Student: The target is polyprenyl synthetase from Pseudomonadaceae, possibly just one domain of it: MQVYARAIGLAFQVQDDILDVESDTATLGKRQGADIARDKPTYPALLGLEAAKHYALELRDQALQALSPFDAAAEPLRQLARYIVERRH

The starting nanobody, numbered sequentially along its chain, is: QVQLQQSGGGLVQAGGSLRLSCAASGRGASSRPIGWFRQAPGKEREFVGGILGLSGYATYADSVRGRFTISRDDAKATVYLQMNSLKPEDTAVYYCATSELGRFGTSPETYDIWGQGTQVTVSS

The two are predicted to dock like this:
Amino acid sequence: MQVYARAIGLAFQVQDDILDVESDTATLGKRQGADIARDKPTYPALLGLEAAKHYALELRDQALQALSPFDAAAEPLRQLARYIVERRH
Amino acid sequence: QVQLQQSGGGLVQAGGSLRLSCAASGRGASSRPIGWFRQAPGKEREFVGGILGLSGYATYADSVRGRFTISRDDAKATVYLQMNSLKPEDTAVYYCATSELGRFGTSPETYDIWGQGTQVTVSS
């Protein structure tokens, strides 16, 4: 369970960062540069957007693999792992 | 505890090729991401590339993209750095690294388990 919890936490953070970059790109012609002034590193800034997307999927798969010894009672946790990387919000 | 053992460095002429190996041992070693870094004399360690543990997706620094290839053999728990079209600027000690927590990134601070280093020297 410790592996699951760490993978989920990282996946949530990586996916949030991806969604923020994709939201900024979609509005590029309307808004420019305001959030660039923040110095907080994001996974797309550290890895590149494509690598960050692959990393989020990798973390989902690590979480699912950690649950492989468990039966149907763990299905809500499996659904959470899938949701984190599939969500658009 | 994961440990990383490196091999395969040496001296090569510009334009040549070398393959470095990074063999992992210990619990969960074959499923963790591996990052490759290099350190030239008088410089800080710089990211060369890395590979994810489950998918095998690899990413590269711009300075080596198209010339270096990272692959893994899960049966041997070994990651390879194939270096082609080598230049004198590629001369450095090369390190592989991983994270006990499975983290992946381009900063050396992301990683807490390091191989011992392998010298690569590219002559004129």
């Amino acid at each position: 369970m410790q592996v699951y919890a760490r993978a989920i936490g990282l996946a949530f953070q990586v996916q949030d960062d991806i969604l923020d970059v994709e939201s900024d790109t979609a509005t590029l012609g309307k808004r420019q540069g305001a959030d660039i002034a923040r110095d907080k590193p994001t996974y797309p800034a550290l890895l590149g957007l494509e690598a960050a997307k692959h990393y989020a999927l990798e973390l989902r798969d690590q979480a699912l693999q950690a649950l492989s010894p468990f039966d149907a009672a763990a299905e809500p946790l499996r659904q959470l792992a899938r949701y984190i990387v599939e969500r658009r919000h | 505890q994961v440990q990383l053992q490196q091999s395969g460095g040496g001296l090569v002429q510009a334009g040549g090729s070398l393959r470095l190996s990074c063999a992992a041992s210990g619990r969960g070693a074959s499923s963790r991401p591996i990052g490759w870094f290099r350190q030239a004399p008088g410089k800080e360690r710089e990211f060369v590339g890395g590979i994810l543990g489950l998918s095998g997706y690899a990413t590269y620094a711009d300075s080596v993209r198209g010339r270096f290839t990272i692959s893994r053999d899960d049966a041997k728990a070994t990651v390879y750095l194939q270096m082609n079209s080598l230049k004198p600027e590629d001369t450095a000690v090369y390190y592989c690294a991983t994270s006990e927590l499975g983290r992946f990134g381009t900063s050396p601070e992301t990683y807490d388990i390091w191989g011992q280093g392998t010298q690569v020297t590219v002559s004129s």

Tutor: All the structures and binding outcomes here come from a model, and none is a measurement.

Student: What does the swap Ser31Thr do in the binder's CDR1?

Tutor: Predicted binding is about the same. Serine grazes the target's Glu58 and Gln62, and threonine grazes Glu58 and Gln65. The starting design remains the template for the next step.

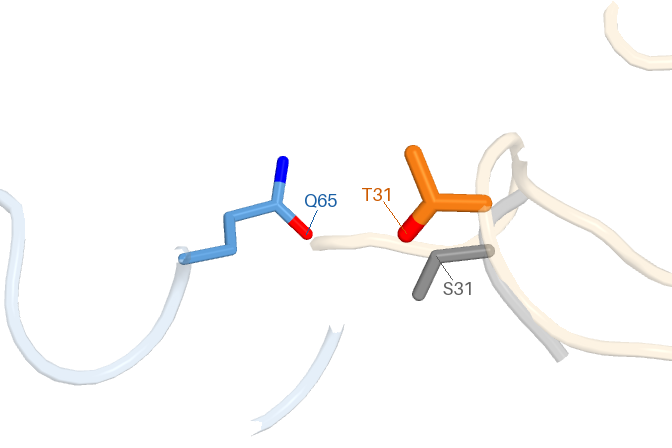
Ser31Thr near the target's Gln65, with the old side chain gray, the new one orange and target residues blue. Each close-up shows one of several predicted models, with close polar atoms joined by dashes; some don't hold up in repeat predictions, and the text doesn't count them.

Student: And Leu101Asp, in CDR3?

Tutor: It scores level with the template and is not kept. Aspartate still lies against the target's Arg6 and adds a salt bridge, while binder Arg103 settles against target Leu10. However, binder Gly102 and Thr106 lose their hydrogen bonds to target Tyr55 and Leu46, so gains and losses may cancel.

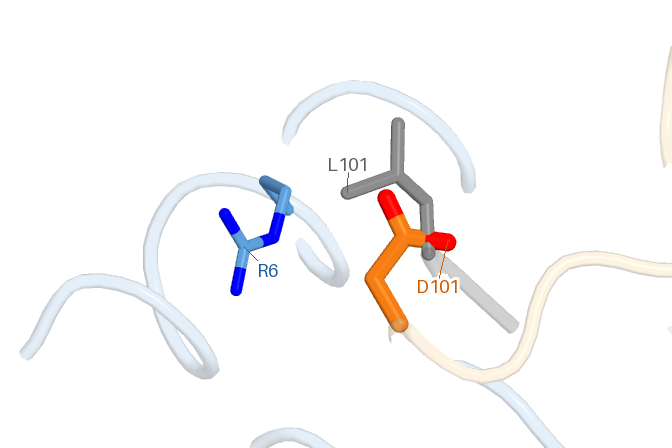
Leu101Asp with the target's Arg6.

Student: What about Phe104Trp, also in CDR3?

Tutor: Computed binding goes up, and this becomes the template. Tryptophan keeps phenylalanine's contacts with the target's Leu47 and Tyr55, including the backbone hydrogen bond to Tyr55, and also reaches Ala51. The larger ring probably covers more of this hydrophobic patch.

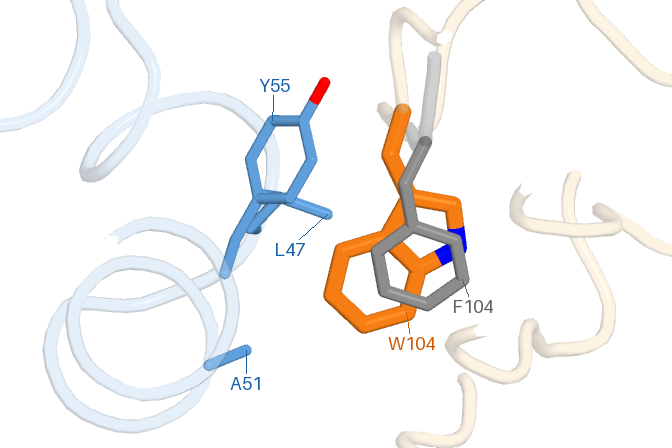
Phe104Trp with the target's Leu47, Ala51 and Tyr55.

Student: How does Leu52Phe fare in CDR2?

Tutor: It scores far below the template. Leucine nestles against the target's His54, Tyr55 and Glu58, but with phenylalanine the model cannot place the binder reliably. A rigid ring may suit that spot less well than a branched chain.

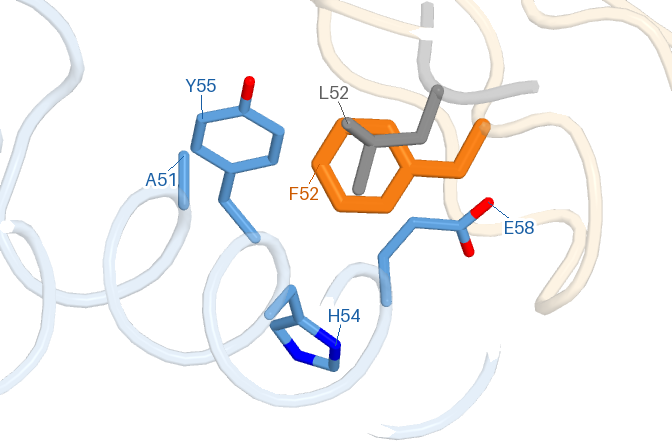
Leu52Phe with the target's Ala51, His54, Tyr55 and Glu58.

Student: What happens with Pro33Leu + Leu54Ala + Tyr57Leu + Arg103Tyr?

Tutor: Predicted binding is much weaker, with no dependable docking. In the template, binder Leu54 lies along the target's Glu58, Asp61 and Gln62, and binder Tyr57 covers Ala51 and His54. Shrinking both could cost packing, but the swaps at the less engaged Pro33 and Arg103 may matter too.

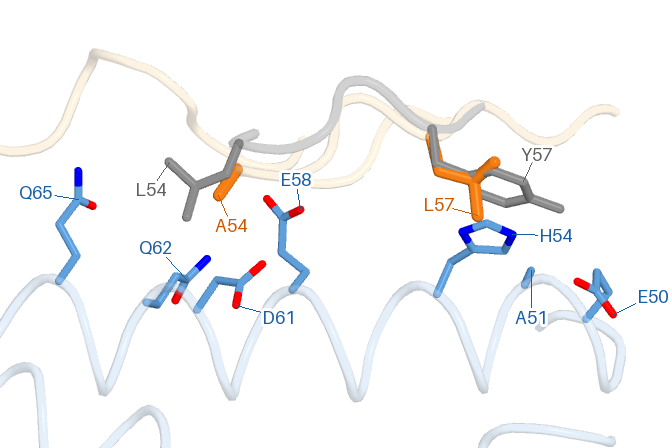
Leu54Ala and Tyr57Leu laid onto the template's pose, with the target's Ala51, His54, Glu58, Asp61 and Gln62.

Student: And Leu52Met + Ser55Val + Tyr57Thr + Glu100Tyr?

Tutor: The set is computed to be very unfavorable, and the binder's position becomes uncertain. Valine lacks the hydroxyl that binder Ser55 offers to target Glu58, and the packing residues at binder positions 52 and 57 change too. No single swap can be blamed.

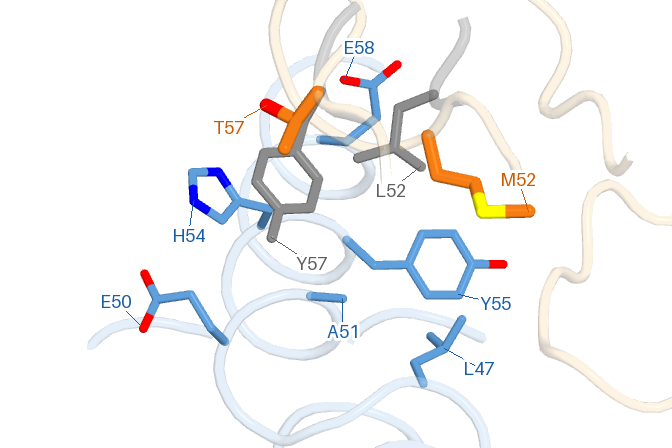
Leu52Met and Tyr57Thr laid onto the template's pose, with the target's Ala51, His54, Tyr55 and Glu58.

Student: What does Ser55Asn do alone in CDR2?

Tutor: Computed binding drops sharply, and no clear binding mode emerges. Serine hydrogen-bonds to the target's Glu58 through both backbone and side chain. Asparagine can also donate hydrogen bonds, so I infer that size and geometry matter here as well as polarity.

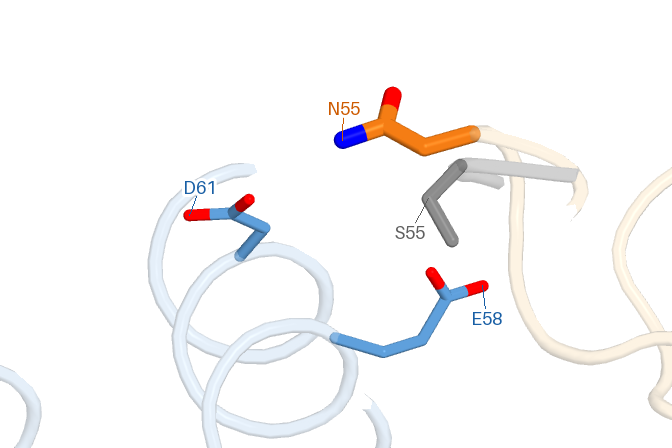
Ser55Asn laid onto the template's pose, with the target's Glu58 and Asp61.

Student: How about Leu52Phe + Tyr57Lys + Thr59Asp + Gly102Thr?

Tutor: This is predicted to be very harmful, leaving the complex ill defined. Binder Tyr57 and Thr59, both resting on target Ala51, become charged, and Gly102, whose backbone bonds to target Tyr55, gains a side chain. Leu52Phe has a similar effect alone, so we learn little about the others.

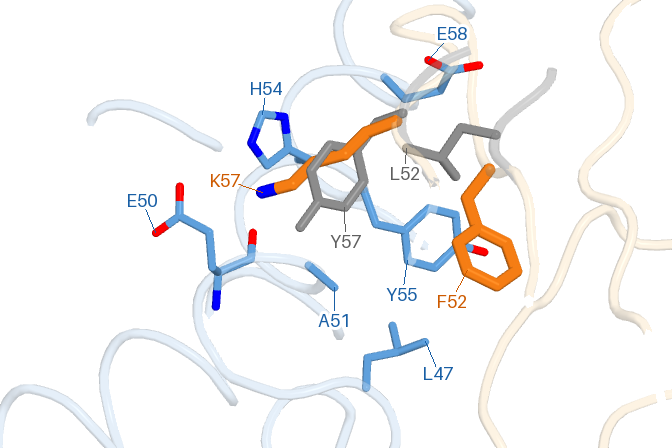
Leu52Phe and Tyr57Lys laid onto the template's pose, with the target's Ala51, His54, Tyr55 and Glu58.

Student: And Leu52Tyr?

Tutor: It also scores far below the template, without a trustworthy placement. A hydroxyl on the ring does nothing to recover leucine's fit against the target's His54, Tyr55 and Glu58.

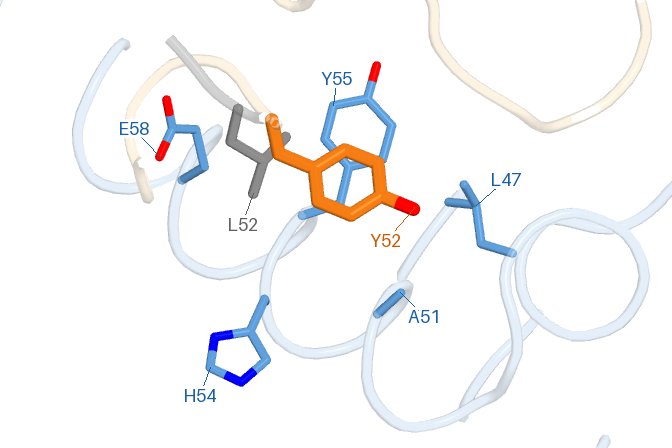
Leu52Tyr laid onto the template's pose, with the target's His54, Tyr55 and Glu58.

Student: What about Gly53Asn, next door?

Tutor: It is predicted to be harmless, though no better, so glycine stays. Both residues bond to the target's Glu58 through the backbone, which may be why the side chain makes little difference.

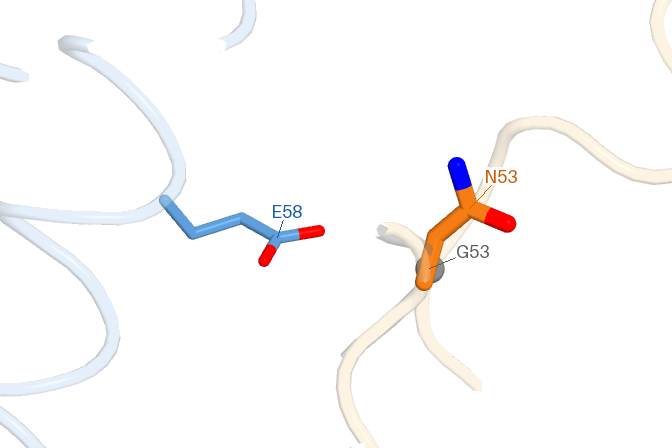
Gly53Asn with the target's Glu58.

Student: And Leu54Tyr, further along CDR2?

Tutor: Computed binding hardly moves, and leucine stays. Tyrosine keeps the backbone bond to the target's Glu58 and the packing along Glu58, Asp61 and Gln62, and extends to Gln65. Possibly offsetting that, binder Ser55 loses its side-chain bond to Glu58, and Trp104 its contact with target Ala51.

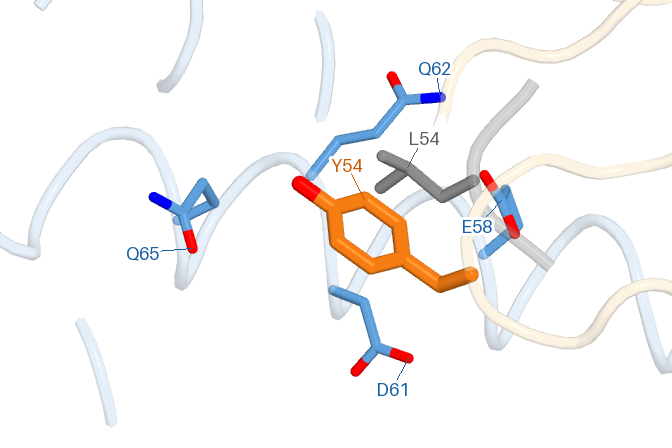
Leu54Tyr with the target's Glu58, Asp61, Gln62 and Gln65.

Student: What does Ser31Tyr do?

Tutor: It scores about even, so the template stands. Despite its size, tyrosine only brushes the target's Glu58, Gln62 and Gln65, suggesting that this side chain sits at the rim.

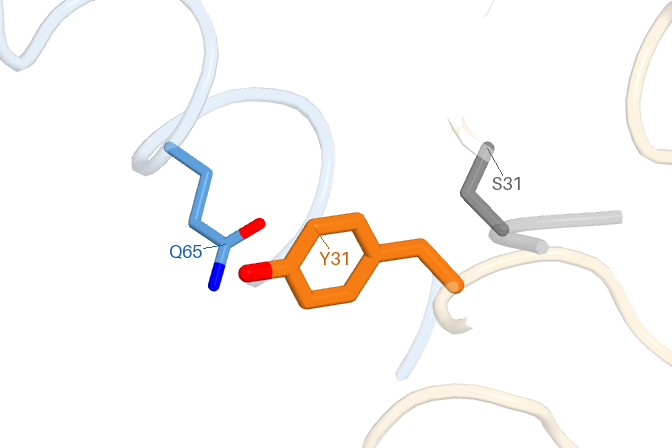
Ser31Tyr with the target's Gln65.

Student: How does Ser55Arg + Glu100Trp + Trp104Ile + Thr106Leu do?

Tutor: Predicted binding is far weaker, and the model finds no convincing arrangement. The binder gives up its small serine at target Glu58, its ring against Leu47 and Tyr55, and a hydroxyl that can bond to Leu46's backbone. Any of these could contribute, as could the added bulk at binder position 100.

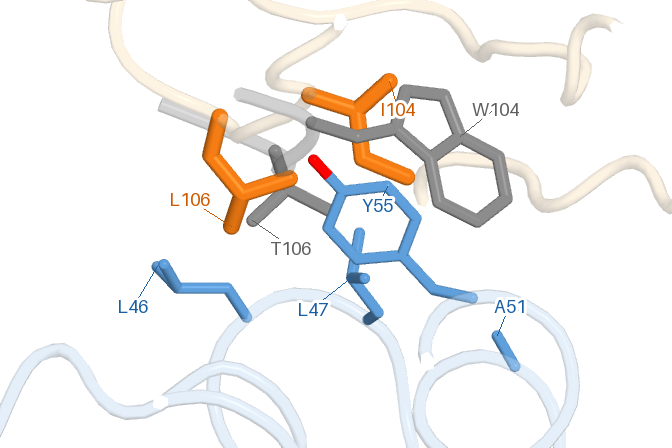
Trp104Ile and Thr106Leu with the target's Leu46, Leu47, Ala51 and Tyr55.

Student: And Ser31His + Leu54His + Glu100Asp + Arg103Phe?

Tutor: Computed binding goes down. Binder His54 gains a hydrogen bond to target Gln65, and Phe103 leans on target Leu10. But position 54 no longer packs against Asp61 and Gln62, and binder Ser55 loses its side-chain bond to Glu58. Binder His31 and Asp100 make little or no contact. The lost packing is a plausible cause, though it is not isolated.

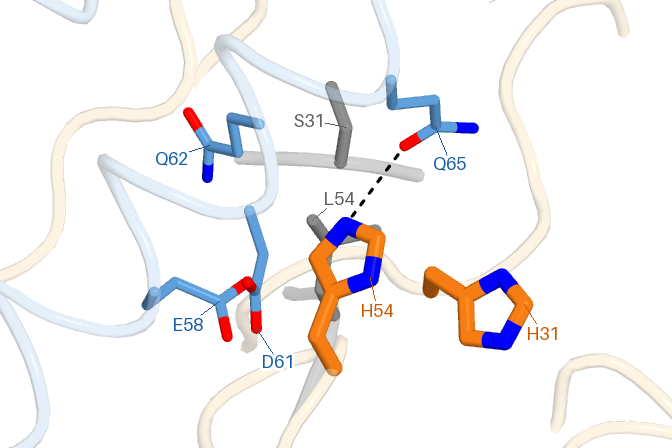
Leu54His and Ser31His with the target's Glu58, Asp61, Gln62 and Gln65.

Student: What about Glu100Phe, in CDR3?

Tutor: It is computed to be neutral and is not adopted. Acid and aromatic ring alike only skim the target's Arg6, so this position seems to contribute little.

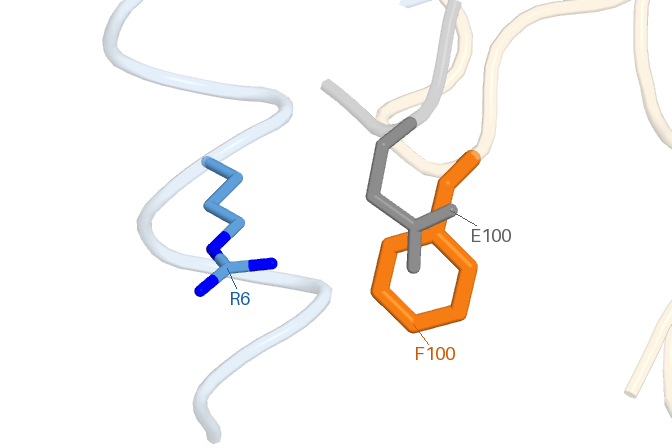
Glu100Phe with the target's Arg6.

Student: And Gly102Leu, in the same loop?

Tutor: Predicted binding is much stronger, making this the new template. The backbone bond to the target's Tyr55 survives, and the new side chain rests against Gln62. Leucine probably fills space that glycine leaves empty, outweighing binder Trp104's lost contact with target Ala51.

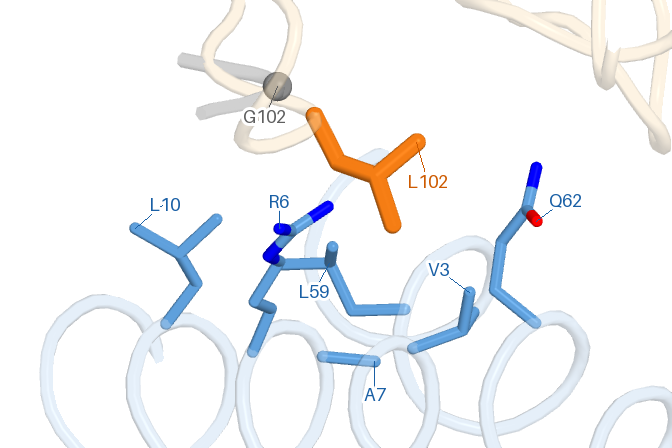
Gly102Leu with the target's Val3, Arg6, Ala7, Leu10, Leu59 and Gln62.

Student: What comes of Leu52Phe + Leu101Asp + Leu102Trp + Gly105Asp?

Tutor: It scores far below the new template. Binder Phe52 keeps leucine's contacts this time, so a ring can be accommodated there. Asp101 meets target Arg6 without a salt bridge, and Asp105 makes only glancing contacts. Trp102 loses the bond to target Tyr55 and scarcely reaches Gln62. Binder Thr106 regains its bond to target Leu46, but Ser31 loses a backbone bond to Gln62 that this template has. Tryptophan may be too large at 102, though the swaps cannot be separated.

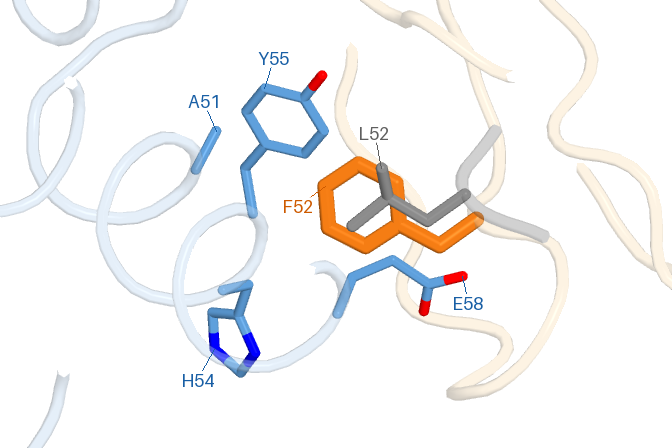
Leu52Phe with the target's Ala51, His54, Tyr55 and Glu58.

Student: And Ser31Thr + Thr59Ile + Leu101Asp + Thr106Pro?

Tutor: Together they are predicted to be helpful, and all are carried forward. Binder Asp101 forms a salt bridge with target Arg6, and Pro106 sits against Leu46, which threonine only grazes in the preceding template. Thr31 keeps the backbone bond to target Gln62, while Ile59 touches Ala51 more lightly than threonine does. The salt bridge and proline packing could explain the gain, but Leu101Asp alone is neutral on the starting design, so credit stays with the set.

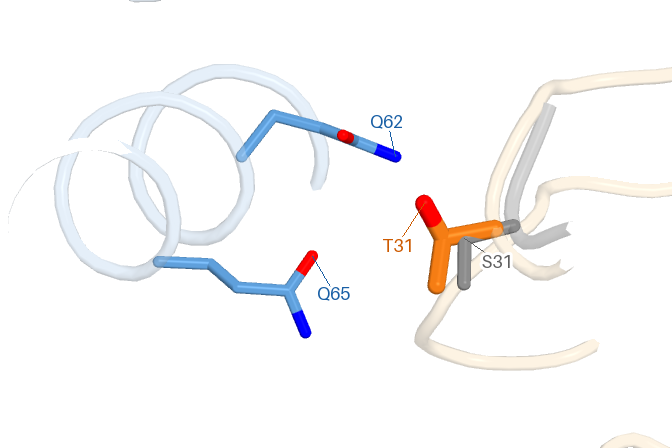
Ser31Thr with the target's Gln62 and Gln65.

Student: What does Trp104Phe do on this template?

Tutor: Predicted binding is essentially unchanged, and tryptophan stays. Both rings lie against the target's Leu47 and Tyr55, with the same backbone bond to Tyr55. Tryptophan no longer packs against Ala51 here, which may explain why its earlier advantage is gone.

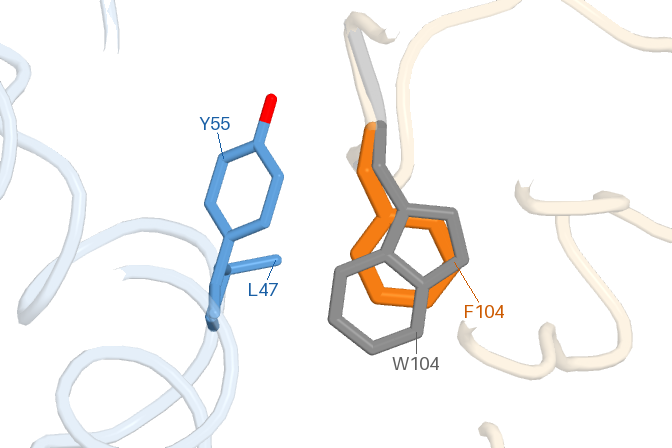
Trp104Phe with the target's Leu47 and Tyr55.

Student: Which design comes out best overall?

Tutor: The one with Ser31Thr + Thr59Ile + Leu101Asp + Gly102Leu + Phe104Trp + Thr106Pro. It scores far above the start, and its interface is confidently modelled: QVQLQQSGGGLVQAGGSLRLSCAASGRGASTRPIGWFRQAPGKEREFVGGILGLSGYAIYADSVRGRFTISRDDAKATVYLQMNSLKPEDTAVYYCATSEDLRWGPSPETYDIWGQGTQVTVSS

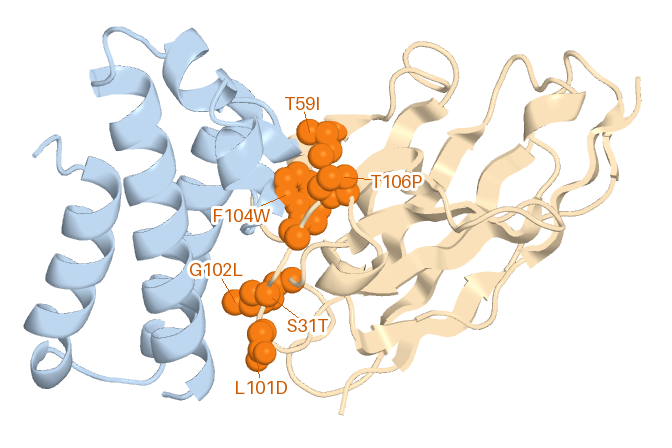
The final complex, with the target pale blue, the binder pale orange and side chains that differ from the start as orange spheres.

Student: So what does this target want from a binder?

Tutor: The predictions favor a CDR2 that holds the target's Glu58 through the backbone of binder residues 53 to 55, with a small serine at 55. Around it they favor leucine at 52 against target His54 and Tyr55, leucine or tyrosine at 54, and tyrosine at 57 over Ala51 and His54, although 57 is never varied alone.

In CDR3, they favor leucine at 102, the largest gain from a single swap, which in the final design meets target Ala7 and Gln62. Position 104 suits tryptophan or phenylalanine against Leu47 and Tyr55, and the backbones of 102 and 104 both bond to Tyr55. Aspartate at 101 facing Arg6 and proline at 106 on Leu46 are supported only as part of a set. Binder positions 31 and 100 appear tolerant.

The predictions argue against aromatic rings at binder position 52 and side chains larger than serine at 55. Less firmly, they also discourage shrinking 54 or 57, removing the ring at 104, or enlarging 102 to tryptophan.